The target is 5-carboxymethyl-2-hydroxymuconate isomerase from Vibrionaceae.

Target sequence: MPNLVMEYSDALEGRLNIHSVLQDMHQIMIDSELFECNSIRSRTLRTHLWLIGESEDQHNFIHVSIELLEGRNNEQKKALSESIFQLLVDQASWVGSLSVNVREMDKECFHKQCNL

Starting binder sequence: SFSSLSKEEKKKEAEKRLDEAIELYKEDHPDEEEVKEKIKEAKELYSDEQIADLFDLAVSNFKDAKERKDPYAIEQAFKFMVASSLVR

The predicted pose of the binder on its target:
């Protein structure tokens, strides 16, 4: 049910252990106890072309989007986003742009098949 | 020298110089003296503990890239590992 997508500028490849960061974020989703473990989906999207502000210097970014079904309160969503953001700060403080967003999915519009 | 900076501030400045050196290496004919200057500045800013951590991270990143069999990640991780070894 919850989907975590880590978008990042491809210049970060090799300078940051992308796989390890994703695994740590996935573990934060598990440890939150907000979801059934088998329902959590996490992936990355490596971005080849990006722009940040008006800077002439090329800056890097990491943006994490978390989609979850409605029914969690704002305190739960805030705590989740803060935990993920703190991980990014701890692991990638030198990256110029770090952001995390959490948004709800409409239960009536969500469909899945799980044959795990 | 940057003696007034905190340990974390020095780390951020060192990482900036290391990144700049790596970007220079992407050029067809990199300016070797400018690269050496950036590496020297990074080395002066990093603590010995941070230098050890940097190399461990670089090795870990390279191993992970190879396990994933991602050619782009392998190439970038190798460049980072080379740069990290020059700081030591």
């Amino acid at each position: 049910m919850p989907n975590l997508v880590m978008e990042y500028s491809d210049a970060l490849e090799g300078r940051l252990n992308i796989h390890s960061v994703l695994q740590d974020m996935h573990q934060i989703m598990i440890d939150s106890e907000l979801f059934e473990c088998n329902s959590i989906r996490s992936r990355t999207l490596r971005t080849h072309l990006w722009l940040i502000g008006e800077s002439e210097d090329q800056h890097n970014f990491i943006h994490v989007s978390i989609e979850l079904l409605e029914g969690r309160n704002n305190e739960q969503k805030k705590a989740l986003s803060e935990s993920i953001f703190q991980l990014l700060v701890d692991q990638a403080s030198w990256v110029g742009s770090l952001s995390v967003n959490v948004r709800e999915m409409d239960k009536e519009c969500f469909h899945k098949q799980c044959n795990l | 020298s940057f003696s007034s900076l905190s340990k974390e501030e020095k780390k951020k400045e060192a990482e900036k110089r290391l990144d700049e050196a790596i970007e220079l290496y992407k050029e067809d004919h990199p300016d070797e003296e400018e690269v050496k200057e950036k590496i020297k500045e990074a080395k002066e800013l990093y603590s010995d503990e941070q230098i050890a951590d940097l190399f461990d991270l670089a090795v870990s990143n390279f191993k992970d890239a190879k396990e994933r069999k991602d050619p782009y990640a392998i190439e970038q991780a190798f460049k980072f590992m080379v740069a990290s070894s020059l700081v030591r």

All structures and binding outcomes here came from computation, and none was measured.

## Variant 1

The binder substitutions N61Q/D64E/D70N/Y72P ranked worse than the starting sequence, which remained the working design. Originally, N61 hydrogen-bonded to the backbone of target G14 and N17, D64 to target H19, and Y72 to the backbone of target D10, while D70 formed a salt bridge with target R46. The variant could not be placed reliably. Lengthening two polar side chains, removing a charge and putting proline in a helix could each have contributed.

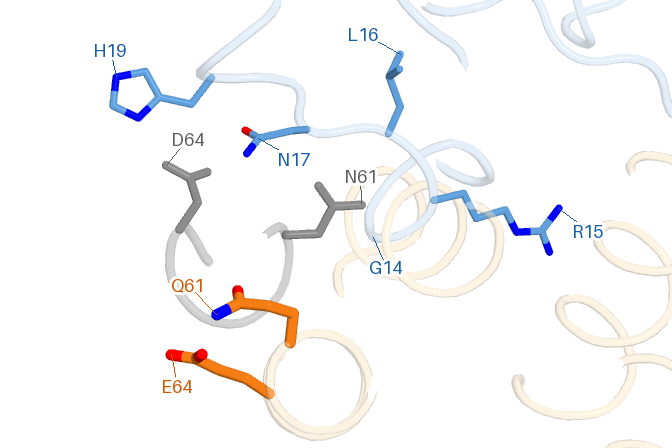
N61Q/D64E overlaid on the earlier pose near target G14, N17 and H19, with old side chains gray, new ones orange and target residues blue. Throughout, dashed lines are the polar contacts of just the one model drawn; the text goes by what most predictions agree on, which may be fewer bonds.

## Variant 2

Predicted binding was reduced by D19L/D70E/A73G, and the pose became uncertain. Leucine could not preserve D19's salt bridge with target R15. Glutamate lengthened the partner of target R46, while glycine removed the methyl group resting against target E13 and may have loosened helix 4.

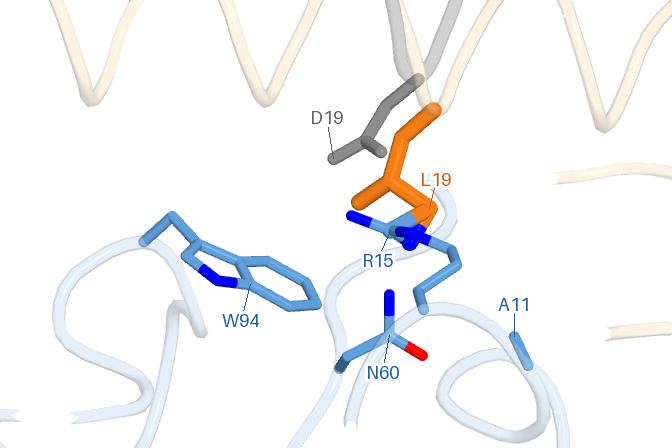
D19L beside target A11, R15, N60 and W94.

## Variant 3

E15L/Y72E also ranked worse, with no dependable placement. Binder E15 had lain against target W94, and Y72 against target D10, E13 and R46. Putting a carboxylate near two target acids may have been costly, though it was not tested alone.

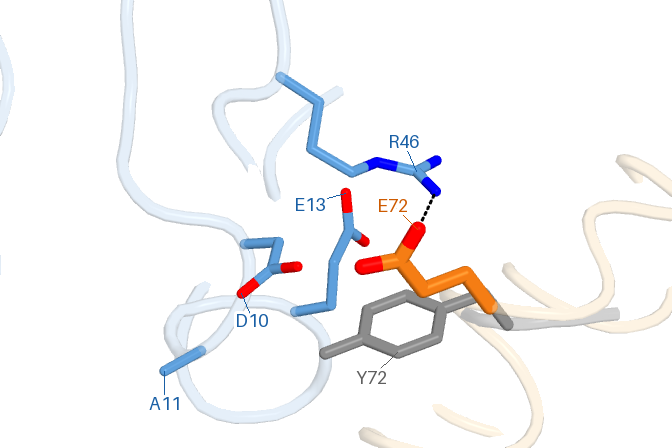
Y72E with target D10, E13 and R46.

## Variant 4

With L57F/R68K/A77L/F80Y, predicted binding was reduced. R68 had paired with target E13 and leaned on H19, F80 had covered target G14 and R15, and L57 and A77 had only grazed the target. Three side chains grew, so crowding was plausible, but the pose was too uncertain to tell.

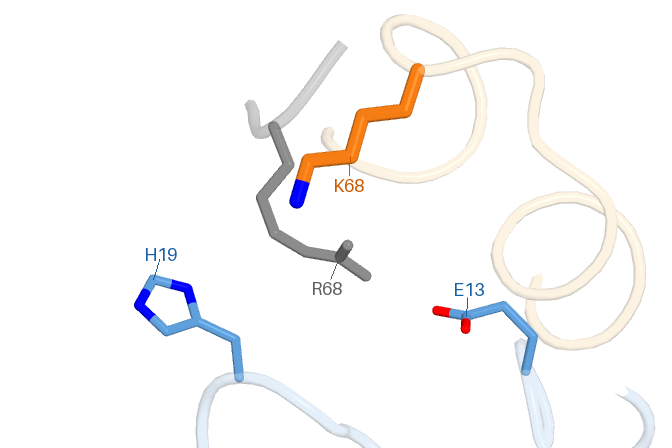
R68K overlaid on the earlier pose near target E13 and H19.

## Variant 5

I22V/D64I/F80I ranked worse and left the binding mode unresolved. It shrank two hydrophobic side chains that had rested on target R15, whose long arm offers a packing surface. Isoleucine also could not replace D64's hydrogen bond to target H19.

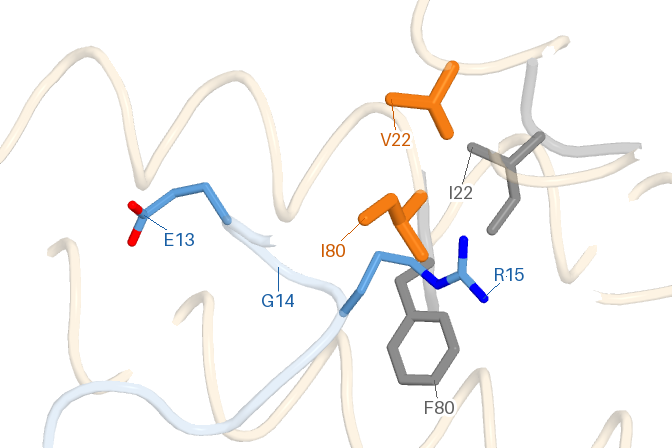
F80I and I22V around target E13, G14 and R15.

## Variant 6

Predicted binding was reduced for N61Y/Q76R, again without a trustworthy pose. Q76 had sat against target E13, a reasonable neighbor for arginine. The likelier problem was exchanging N61's compact amide, which bonded to the target backbone, for a bulky ring.

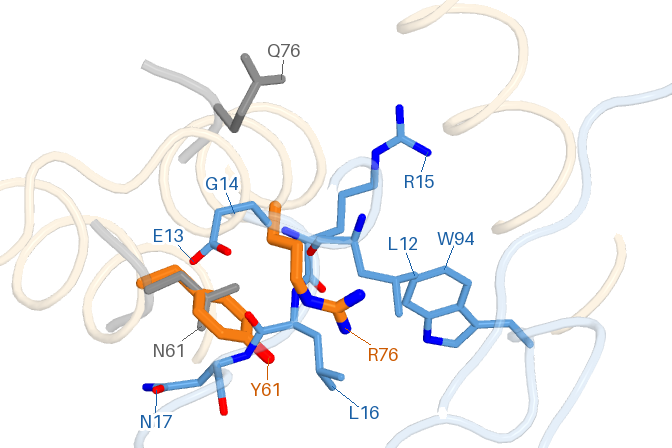
N61Y/Q76R overlaid on the earlier pose near target E13, G14, R15 and N17.

## Variant 7

E15D/L57Q improved predicted binding and became the working design. Binder position 15, in helix 1, traded packing against target W94 for a salt bridge with target R15. Position 57, in helix 3, shifted from brushing R15 to brushing target N17.

The new ion pair was a plausible source of the gain, though neither substitution was isolated. Elsewhere, binder I22 and E23 lost their interactions with R15, and S60 lost its hydrogen bond to N17.

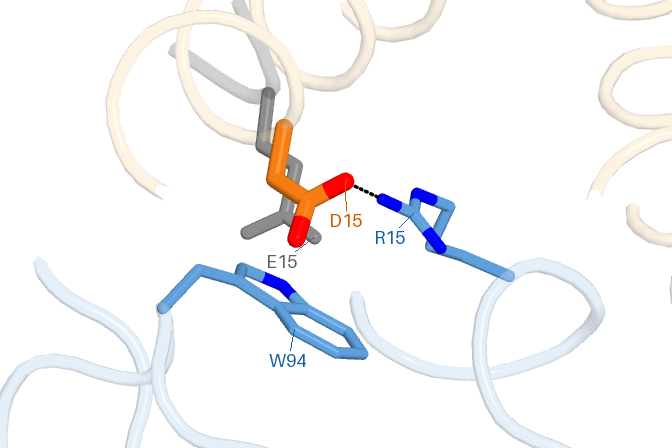
E15D beside target R15 and W94.

## Variant 8

D15Q/R68Y ranked far worse than the new working design and could not be docked with confidence. Glutamine removed the charge that paired with target R15, and tyrosine put a rigid ring where flexible R68 had lain against target H19. Either could have mattered.

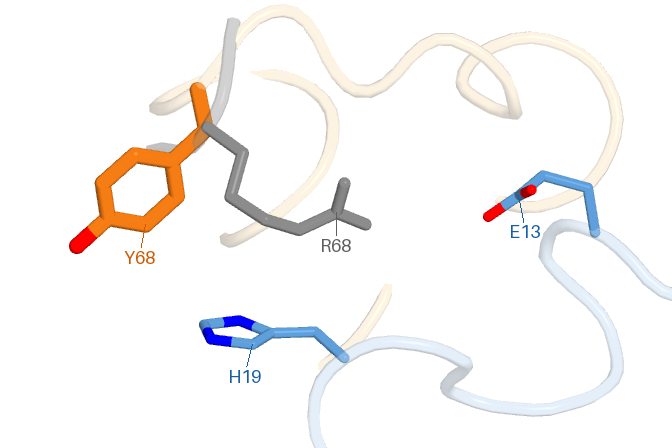
R68Y overlaid on the earlier pose near target E13 and H19.

## Variant 9

D15S/E23D/D64S reduced predicted binding. S15 made no consistent contact, although binder D23, replacing a glutamate that had skimmed target A11, took up a salt bridge with target R15. S64 only grazed target N17 and H19, losing D64's hydrogen bond to H19, and binder N61 lost a hydrogen bond to N17. Supplying R15 with another acid was apparently not enough to compensate.

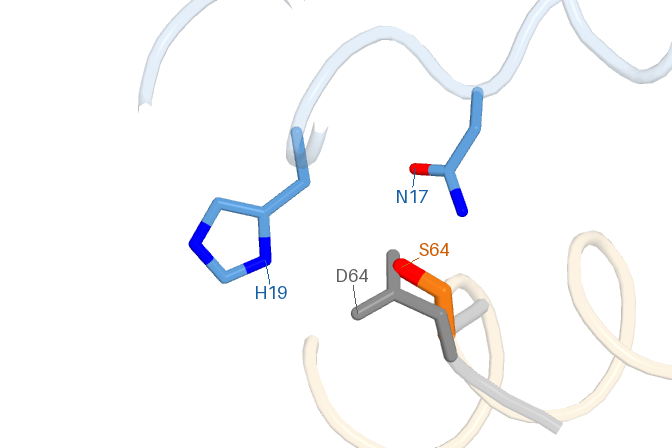
D64S beside target N17 and H19.

## Variant 10

D19E/Q76W ranked far worse, with no reliable pose. In the working design, D19 lay at the edge of target R15, N60 and W94, and Q76 rested on target E13. A large indole may have fitted poorly beside that acid, but the longer glutamate could also have been responsible.

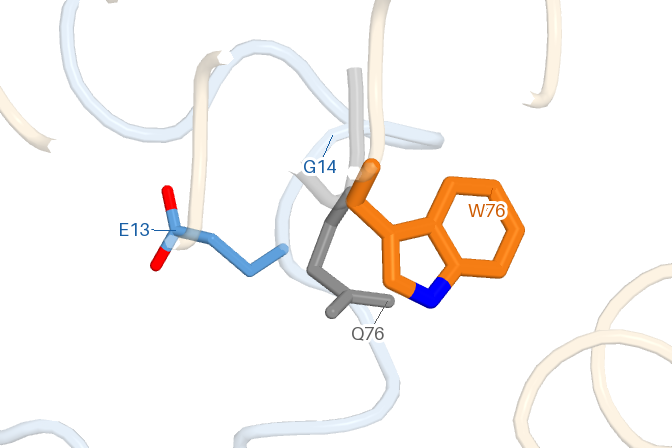
Q76W overlaid on the earlier pose near target E13 and G14.

## Variant 11

Q57Y alone improved predicted binding and was carried forward. Glutamine had made only glancing contact with target N17, whereas tyrosine lay against it and hydrogen-bonded to its backbone. A ring for packing, tipped with a hydroxyl, seemed well suited to this target loop.

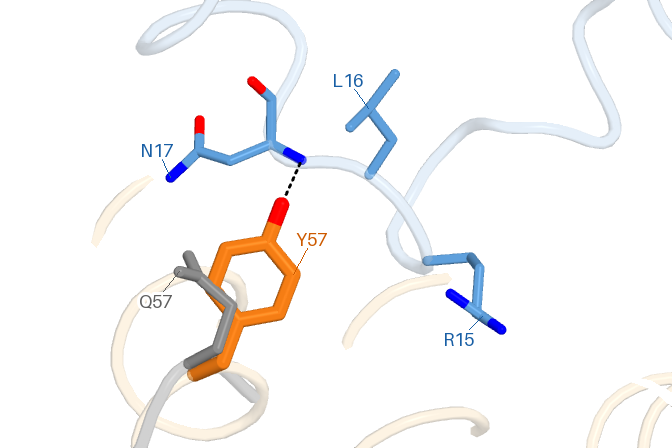
Q57Y alongside target R15, L16 and N17.

## Variant 12

Predicted binding was greatly reduced by Y57F/A73E, and the placement became doubtful. Phenylalanine lacked the hydroxyl for bonding to the target N17 backbone. Glutamate also put a larger, negative side chain where alanine had touched target E13, so the hydroxyl's importance could not be separated from possible repulsion.

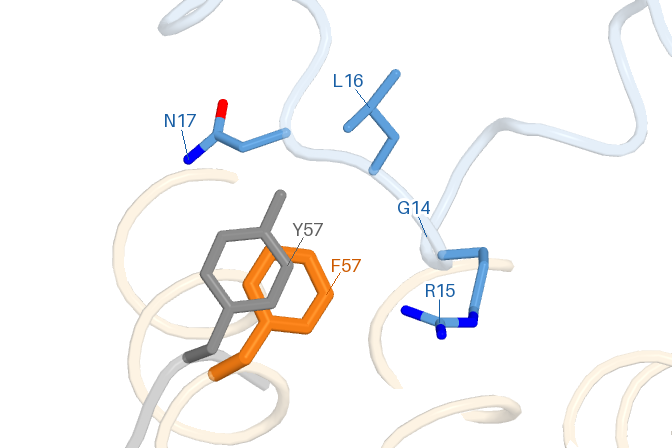
Y57F alongside target R15, L16 and N17.

## Variant 13

Q76R on its own left predicted binding essentially unchanged and was not kept. Like glutamine, arginine rested against target E13, forming no salt bridge despite the opposite charges. Binder Y72 switched its hydrogen bond from the backbone of target D10 to the side chain, and F80 lost contact with target G14. This tolerance suggested that N61Y had been the main liability in variant 6.

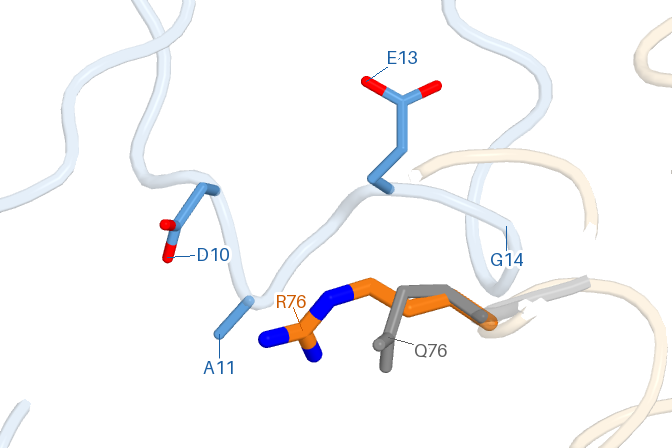
Q76R among target D10, A11, E13 and G14.

## Variant 14

A52D ranked about the same, so the working design stood. Neither side chain at this helix 3 position made lasting contact with the target, consistent with the neutral result.

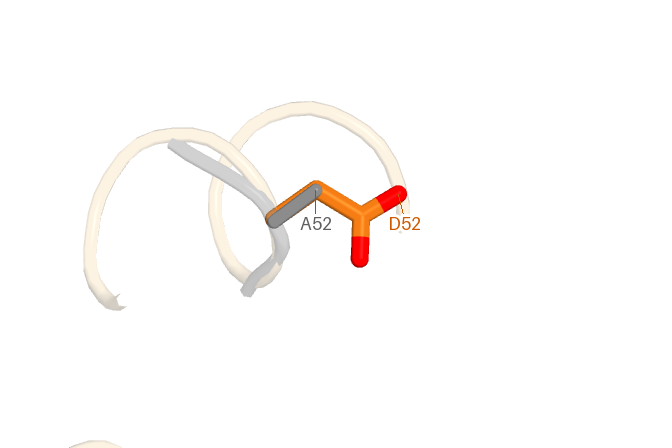
A52D, with no target residue close enough to draw.

## Variant 15

D19Q/K26I/Q76R ranked better and became the working design. D19, by then salt-bridged to target R15, gave way to a glutamine that hydrogen-bonded to the target A11 backbone and to W94, also lying against W94. Position 26 had no regular contact before or after. R76 stayed against target E13 and took over the D10 backbone bond from binder Y72.

Helix 1 also gained packing, with D15 against target W94, I22 against R15 and E23 against A11. Since Q76R alone had been neutral, Q19's longer reach and ability to donate hydrogen bonds offered an explanation, but the three substitutions may have acted together.

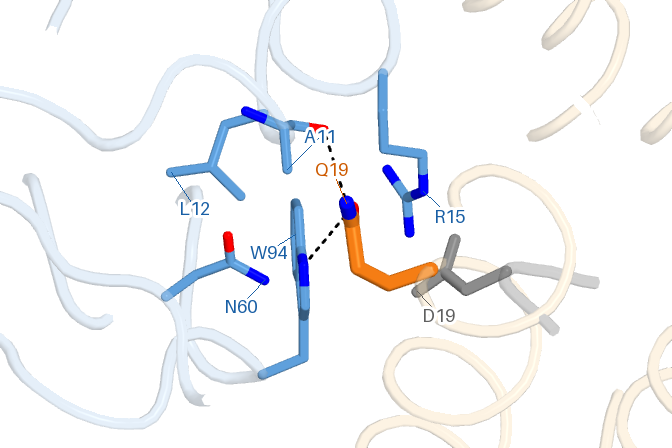
D19Q surrounded by target A11, R15, N60 and W94.

## Variant 16

L18Y/Y57G/F80V greatly reduced predicted binding, and the pose shifted. Y18 lost leucine's light touch on target R15. G57 gave up tyrosine's interactions with target N17 and merely brushed G14, while V80 reached R15 but no longer covered G14.

Binder D15 lost its contacts with target R15 and W94, and Q19 moved its backbone bond from target A11 to R15. A new salt bridge from binder K12 to target D90 did not make up the difference. Removing two aromatic supports probably helped unseat the binder.

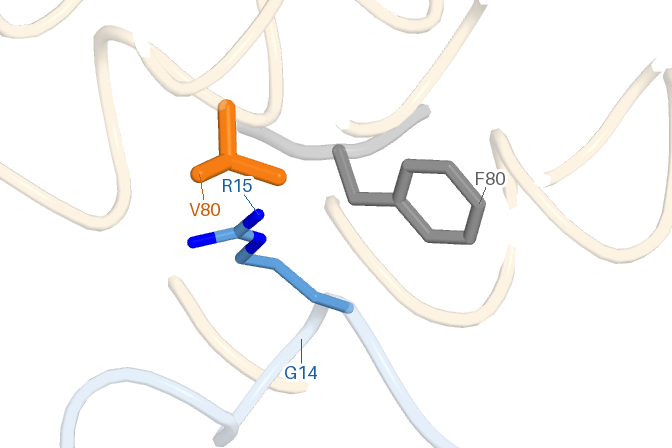
F80V beside target G14 and R15.

## Variant 17

S4N/F55Y/M81L/V87L improved predicted binding and was kept. None of these positions consistently touched the target before or after. Binder Q19 even lost its hydrogen bond to target W94, and D64 and Y72 lost packing against target H19 and D10, respectively. The contacts did not explain the gain, though an effect on the binder's own fold was possible.

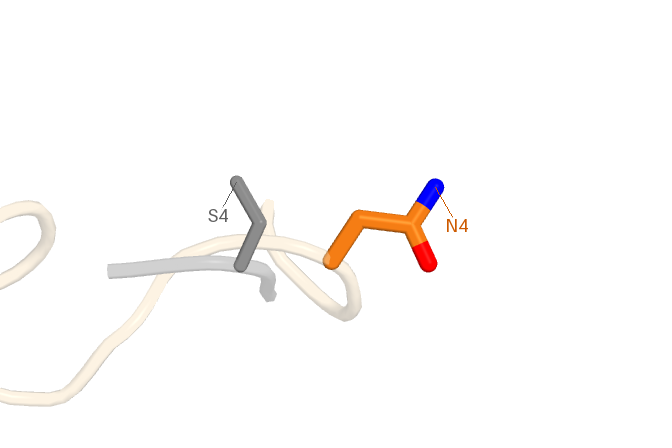
S4N, with no target residue near enough to show.

## What the predictions favored

Variant 17 was the best design overall, ranking far better than the start with a confidently predicted interface. It carried S4N/E15D/D19Q/K26I/F55Y/L57Y/Q76R/M81L/V87L.

Final binder sequence: SFSNLSKEEKKKEADKRLQEAIELYIEDHPDEEEVKEKIKEAKELYSDEQIADLYDYAVSNFKDAKERKDPYAIERAFKFLVASSLLR

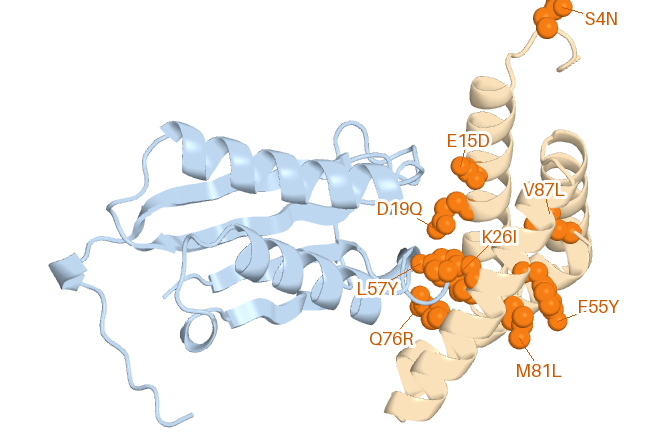
The final complex, with the target pale blue, the binder pale orange and side chains that differ from the start as orange spheres.

The predictions favored surrounding target R15 with both polar and hydrophobic partners: an aspartate at binder position 15 for the salt bridge, a glutamine at 19 bonding to R15 and the target A11 backbone, and L18, I22 and F80 for packing. Binder D15 and Q19 also rested on target W94, while E23 and I26 covered target A11, with E23 bonding to target N60.

Along helix 3, they favored side chains that could hydrogen-bond to the target loop. Tyrosine at 57, the only improvement isolated by a single substitution, engaged the target N17 backbone. Compact N61 bonded to target G14, R15 and N17, and D64 and R68 to target H19. In helix 4, Y72 lay against target E13 and R46, while position 76 accepted glutamine or arginine beside E13.

The changes to avoid, with the caution that all were tested in combination, were removing the charge from binder D15, replacing Y57, N61 or D64, shrinking F80, placing acids at 72 or 73 near target E13, and adding bulky rings at 68 or 76.